Q: The target is the divalent-cation tolerance protein CutA, with this sequence: MSGTVWIVQTTLSGEMNEAEVGMWCQSIIDSNLAACVDIKRTNSVYRWEGEIHNTPEWNIQMRTSESKKGELISKIKSEHSYDVPAIFWWAADSTKEYYDWVQG

The binder is a nanobody, and both chains are numbered sequentially. Its starting sequence is: QVQLQESGGGLVQPGGSLRLSCAASGFTSRTKILSWVRQAPGEGREWVSSIYVRTGSTFYAKSVKGRFTIARDNVKNTLYLLMDSLKSDDTAVYYCAKYDGAGPPAIESWGQGTQVTVSS

Predicted structure:
Amino acid sequence: MSGTVWIVQTTLSGEMNEAEVGMWCQSIIDSNLAACVDIKRTNSVYRWEGEIHNTPEWNIQMRTSESKKGELISKIKSEHSYDVPAIFWWAADSTKEYYDWVQG
Amino acid sequence: QVQLQESGGGLVQPGGSLRLSCAASGFTSRTKILSWVRQAPGEGREWVSSIYVRTGSTFYAKSVKGRFTIARDNVKNTLYLLMDSLKSDDTAVYYCAKYDGAGPPAIESWGQGTQVTVSS
Repeated sequence: MSGTVWIVQTTLSGEMNEAEVGMWCQSIIDSNLAACVDIKRTNSVYRWEGEIHNTPEWNIQMRTSESKKGELISKIKSEHSYDVPAIFWWAADSTKEYYDWVQG
Repeated sequence: QVQLQESGGGLVQPGGSLRLSCAASGFTSRTKILSWVRQAPGEGREWVSSIYVRTGSTFYAKSVKGRFTIARDNVKNTLYLLMDSLKSDDTAVYYCAKYDGAGPPAIESWGQGTQVTVSS
């Protein structure tokens, strides 16, 4: 038997250093809004004001429950440096044991 | 040119206190984060503390948590760092920084820094 875990993802500015990103992510855990937060350095390629950019960013992926998802998204929106941050989510099937752990 | 101007640095003994100020005539509705960052001689820059403008939420590096307090005065458009229980390891140039939203990317701006020296 499996359960549904919600994946919520955002990208933080590459101008933030590793310690700052770590504390931002720890606040998500401390607020009990996600069971786990993965942090990955990435480069984002995009068009902005007529030019192609390739800039470093932090890819932040969170695993949470249905009941916590809404509040998690609100916190991310309110504590973000971008005007239009990338925030998106999807449902994932999970093993029963991992689902139970995420549910808490 | 938008300028962030730090002040309040100086020489202090271990265990002492200082209050740093950052005046920012350029704080706007786009400003999302205000931060303090420090740099000791020969070291890279170290994030110290941030305050998120929308929520007032504060964040601190582990090395300063419990000793430093970040605060903001919206009326005076001023950012503060209250530093207590200073140690020699806190000796550095302290910069204030702001992060403005500009679409997907954020625009970072820095001040010129103020020297803090903790020595017996």

A: Each effect is judged from a predicted interface, so structures and outcomes alike are computed rather than measured.

Q: With the starting nanobody as the template, what do Y52L in CDR2 and G103H in CDR3 do?

A: Predicted affinity decreases sharply. In the template, Y52 rests against target E79, and G103 forms a backbone-to-backbone hydrogen bond with target D83. The variant has no reliable placement on CutA, and either replacement could be responsible.

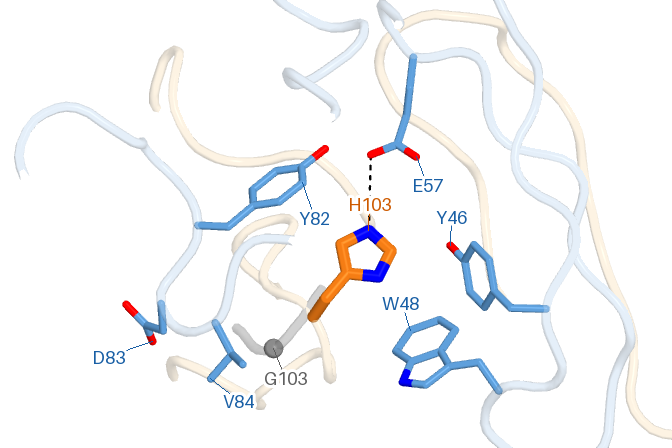
G103H is shown with target Y46, W48, E57, Y82, D83 and V84, with the old side chain gray, the new one orange and target residues blue. In every panel, a dashed line is a polar contact in that particular model; the discussion ignores those that don't recur across predictions.

Q: What about A102K alone, in CDR3?

A: Predicted binding is much weaker. Binder A102 only grazes target W48 and D83. Lysine might seem a natural partner for that aspartate, but the binding arrangement becomes uncertain, so the contacts offer no explanation.

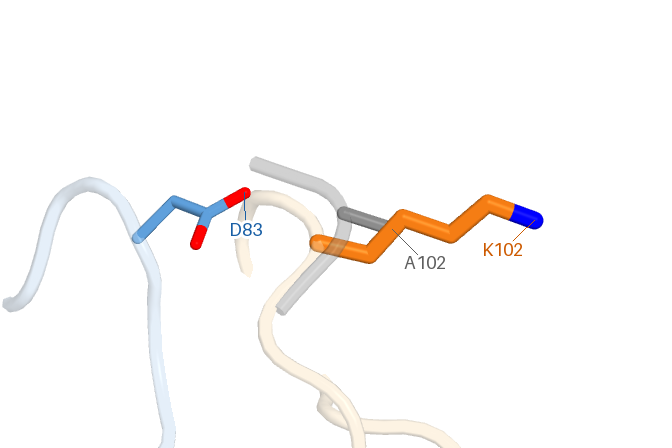
A102K is shown with target D83.

Q: How do R54Q and F59D in CDR2 fare?

A: The predicted effect is strongly negative, and no dependable complex emerges. In the template, R54 lies against target S78, while F59 covers M23, W24 and S27 on a target helix. Aspartate probably suits that largely nonpolar patch poorly, though its effect is not isolated.

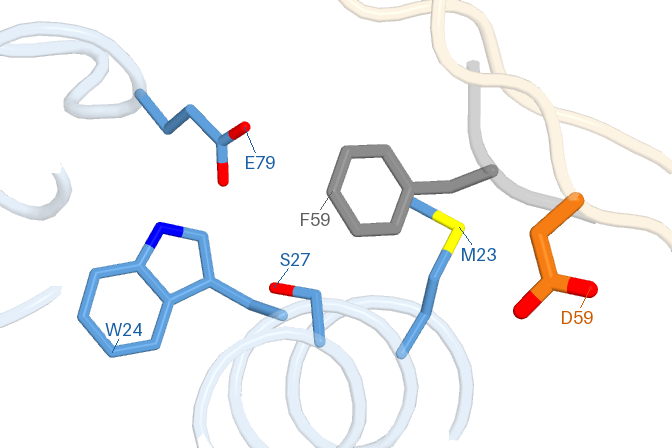
F59D is shown with target M23, W24, S27 and E79.

Q: And K32Y in CDR1 with P104Y in CDR3?

A: The modelled interaction gets far weaker. Binder K32 contacts target S81 and forms a salt bridge with D83, while binder P104 sits against target W48. The tyrosines cannot be placed with confidence, but losing lysine's charge or proline's rigidity could matter.

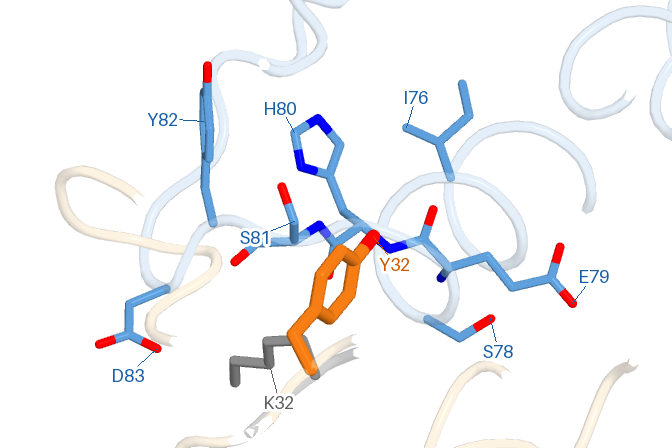
K32Y is shown with target I76, S78, E79, H80, S81, Y82 and D83, with the variant overlaid on the template's pose.

Q: What happens with G101A and G103Y in CDR3?

A: There is a large decrease in predicted affinity. Binder G101 skims target S81 and D83, and binder G103 bonds to that aspartate's backbone. Glycine allows close approach and unusual backbone angles, which added side chains may prevent, but the variant's geometry is too uncertain to confirm this.

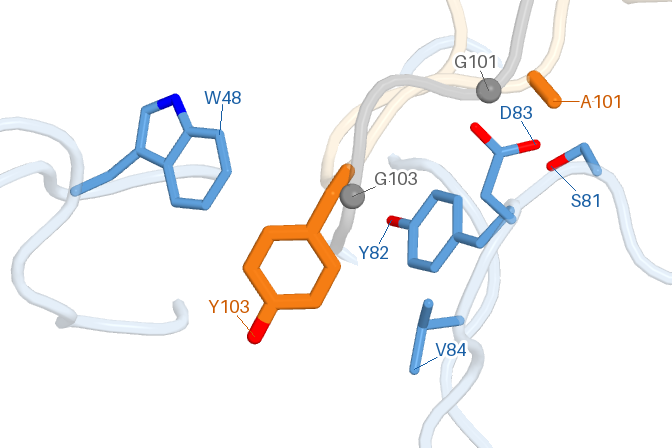
G103Y and G101A are shown with target W48, S81, Y82, D83 and V84.

Q: What do D100E and P105F in CDR3 do?

A: Predicted binding is stronger, and this variant becomes the template. Binder position 100 only brushes target S81 with either side chain. Where P105 lay against target W48, F105 meets target Y46, E57 and Y82. Binder Y52 also gains contact with target W24, and binder Y99 with target S81. The broader packing may explain the gain, but neither replacement is tested alone.

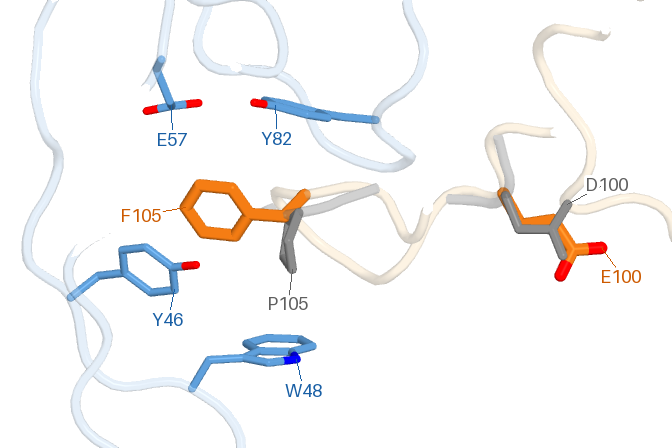
P105F and D100E are shown with target Y46, W48, E57 and Y82.

Q: On that template, what about A102K with F105G?

A: Predicted affinity increases, and both replacements carry forward. Binder A102 had a backbone hydrogen bond to target D83, whereas K102 only grazes target W48, E49 and D83. G105 gives up the ring's packing and stays loosely near target S81, Y82 and D83. Binder P104 gains target Y46, while binder K32 loses some contact with target D83.

These contacts do not readily explain the gain. Since A102K alone was unfavorable earlier, its effect seems to depend on the surrounding loop, perhaps on flexibility from G105.

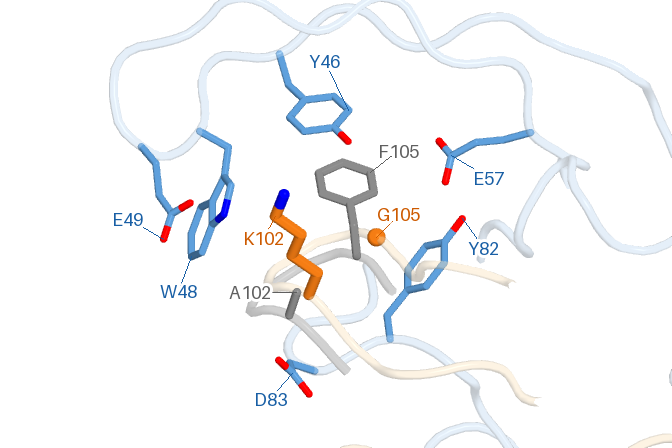
F105G and A102K are shown with target Y46, W48, E49, E57, Y82 and D83.

Q: How about Y52W in CDR2 with A106S in CDR3?

A: The predicted effect is negative. Binder W52 keeps target W24 and E79 and adds H80. Binder S106 stays against target S81 and Y82, adding a hydrogen bond to S81. However, binder I33 loses its contact with that serine, so the local additions may come at the expense of the overall fit.

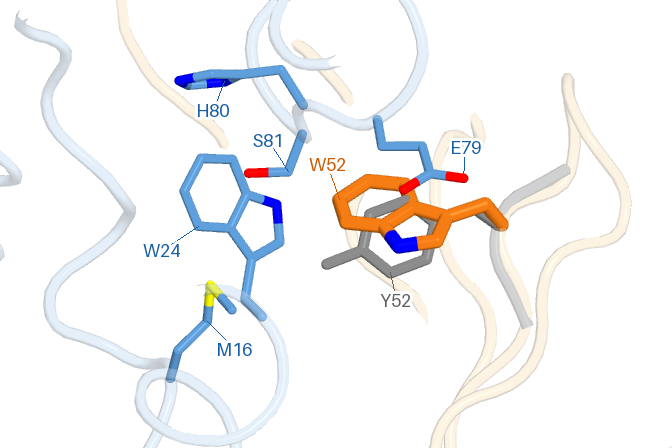
Y52W is shown with target M16, W24, E79, H80 and S81.

Q: And S50T with Y52R, both in CDR2?

A: Predicted binding is far weaker, with no trustworthy placement. In the template, S50 makes marginal contact with target E20, and Y52 lies against target W24 and E79. Arginine could complement the glutamate's charge but may be a poor substitute for the ring. S50T could also contribute.

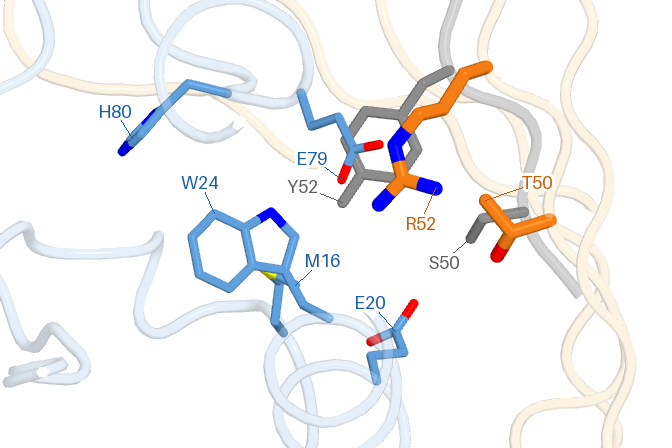
Y52R and S50T are shown with target M16, E20, W24, E79 and H80.

Q: What does Y52K do by itself?

A: The modelled interaction gets much weaker, and the binder's position is unresolved. Here the loss belongs to one replacement, suggesting that tyrosine's fit against target W24 and E79 matters more than offering E79 an opposite charge.

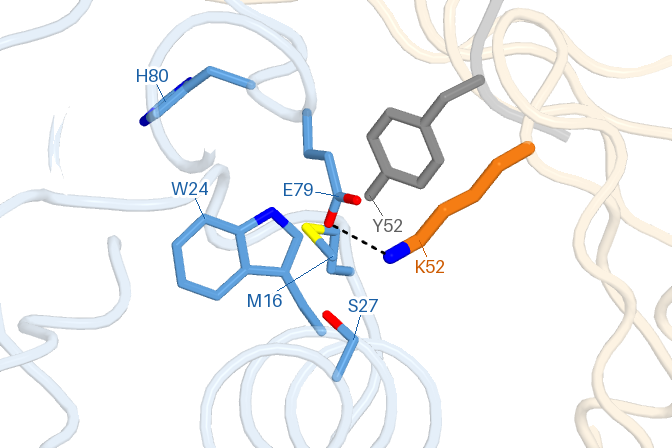
Y52K is shown with target M16, W24, S27, E79 and H80.

Q: What about R30G and S35D in CDR1?

A: Predicted affinity decreases steeply. In the template, R30 lightly touches target D83, as S35 does target E20. The variant removes a positive charge near one acid and adds a negative charge near another. Either could hurt, though there is no reliable structure to check.

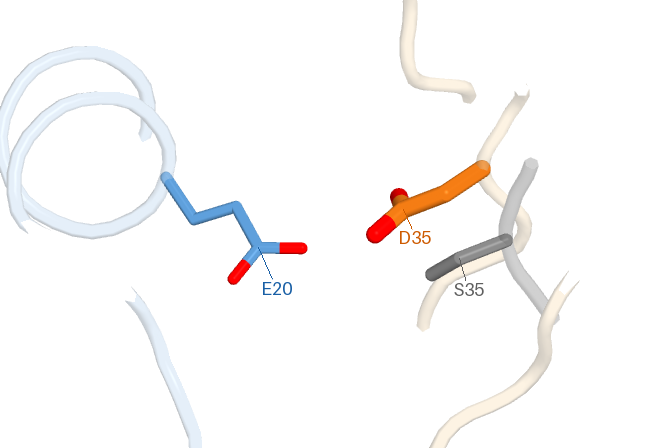
S35D is shown with target E20.

Q: How do K32R in CDR1 and G101L in CDR3 fare?

A: Their predicted effect is strongly negative, leaving the complex poorly defined. Arginine retains the charge that binder K32 uses to pair with target D83. Leucine, however, adds bulk where binder G101 skims target S81, Y82 and D83, so crowding is plausible.

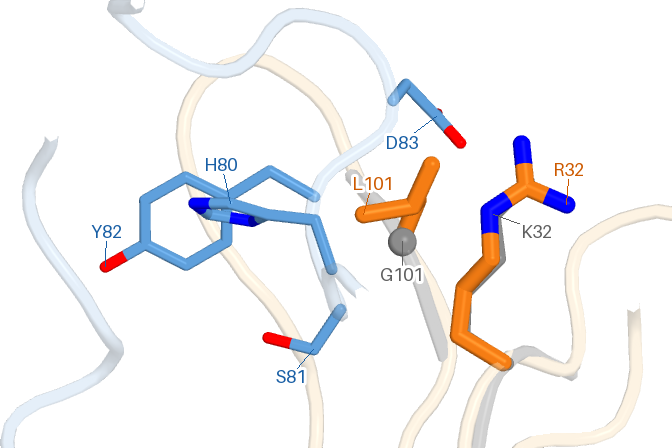
K32R and G101L are shown with target H80, S81, Y82 and D83, with the variant overlaid on the template's pose.

Q: And K32R with G101A?

A: Predicted affinity is essentially unchanged, and the template stays. Binder R32 preserves the contact with target S81 and the salt bridge to D83, while binder A101 settles against target Y82 and D83. Elsewhere, binder R54 loses target S78, and hydrogen bonds disappear from binder T55 to target E79 and from binder G103 to the target D83 backbone. This variant differs from the previous one only at 101, so alongside R32, alanine is tolerated and leucine is not.

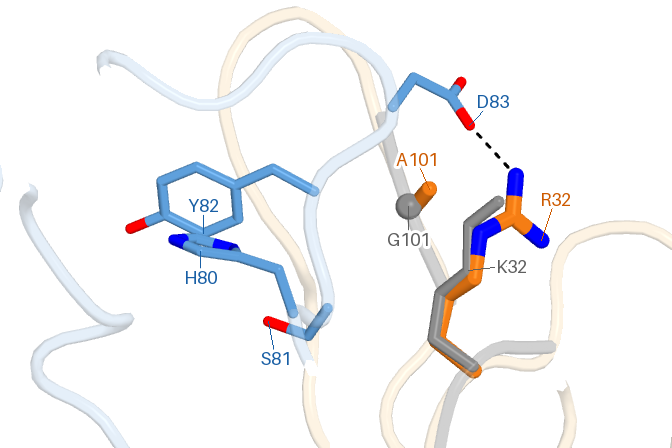
K32R and G101A are shown with target H80, S81, Y82 and D83.

Q: What does K32I do alone?

A: Predicted binding is much weaker, without a credible bound arrangement. Isoleucine cannot form the salt bridge to target D83. Together with the tyrosine and arginine variants, this suggests that binder position 32 needs a positive charge.

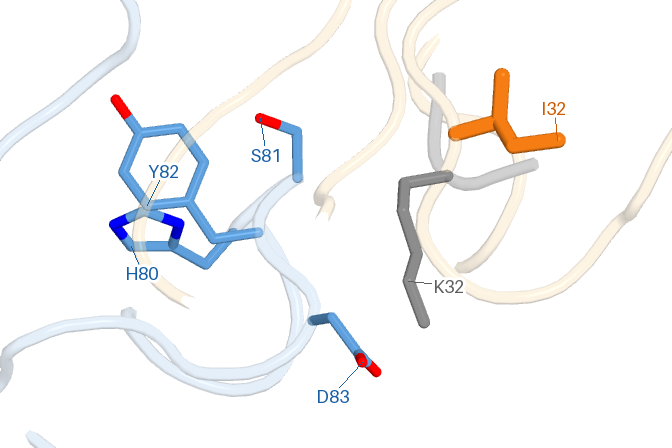
K32I is shown with target H80, S81, Y82 and D83.

Q: What about E108L in CDR3?

A: Predicted affinity increases greatly, making this the template. Binder E108 lay against target E15, bringing like charges together. Leucine keeps the contact without the charge, and binder Y99 gains a hydrogen bond to the backbone of target M16. Relief of repulsion is a likely reason for the gain.

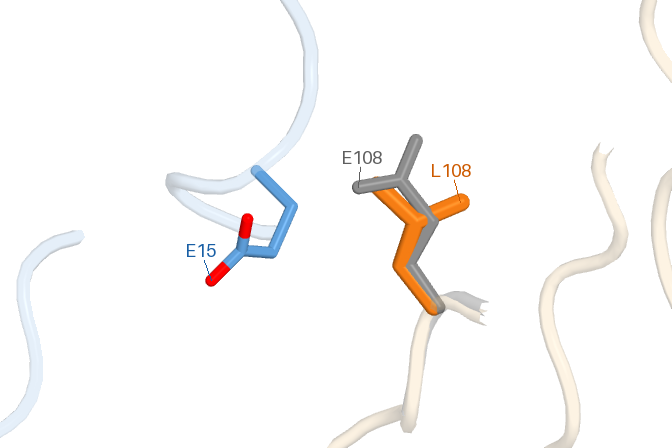
E108L is shown with target E15.

Q: And F59M in CDR2 with G103F in CDR3?

A: The modelled interaction gets far weaker. Binder M59 retains target M23 and W24 but loses S27. F103 rests against target W48 and V84 but lacks glycine's backbone hydrogen bonds to target D83 and V84. Binder Y99 also loses its bond to target M16. The new packing apparently cannot repay these losses, though each replacement's share is unknown.

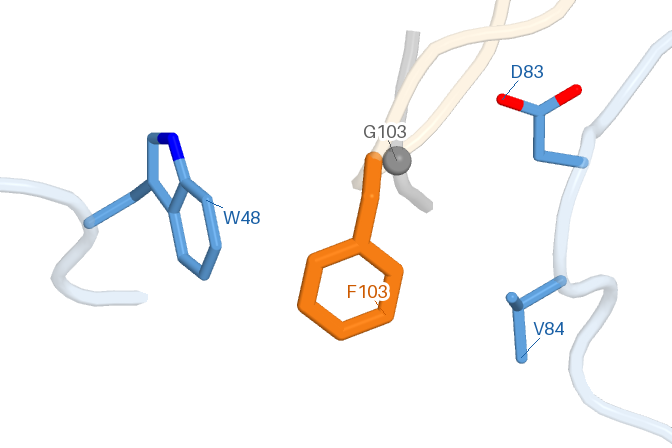
G103F is shown with target W48, D83 and V84.

Q: Which design ranks highest overall?

A: The template carrying D100E, A102K, P105G and E108L, whose predicted binding is much stronger than the starting nanobody's. Its sequence is: QVQLQESGGGLVQPGGSLRLSCAASGFTSRTKILSWVRQAPGEGREWVSSIYVRTGSTFYAKSVKGRFTIARDNVKNTLYLLMDSLKSDDTAVYYCAKYEGKGPGAILSWGQGTQVTVSS

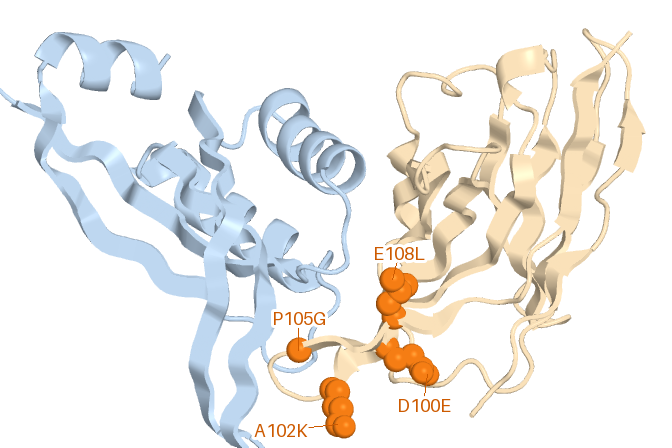
The whole final complex is shown with the target pale blue, the binder pale orange and side chains that differ from the start as orange spheres.

Q: What does this target want from a binder?

A: Around target D83, the predictions favor positive side chains at binder 32 and possibly 30, plus a closely approaching CDR3 backbone. That means glycine or alanine at binder 101 and glycine at 103, which bonds to target D83 and V84. Lysine at binder 102 is favored only in the loop that also carries E100 and G105.

They also favor aromatic packing: binder Y52 on target W24 and E79, and binder F59 on target M23, W24 and S27. Near target E15, leucine at binder 108 is much preferred to glutamate. Supporting contacts, never varied here, include binder W47 on target A19, E20 and M23, binder T55 and S57 bonding to target E79, and binder Y99 bonding to the target backbone at E15 and M16.

The predictions argue against acids facing target acids, bulk at binder 101 or 103, losing the charge at 32, and trading the ring at 52 for a flexible, positively charged side chain.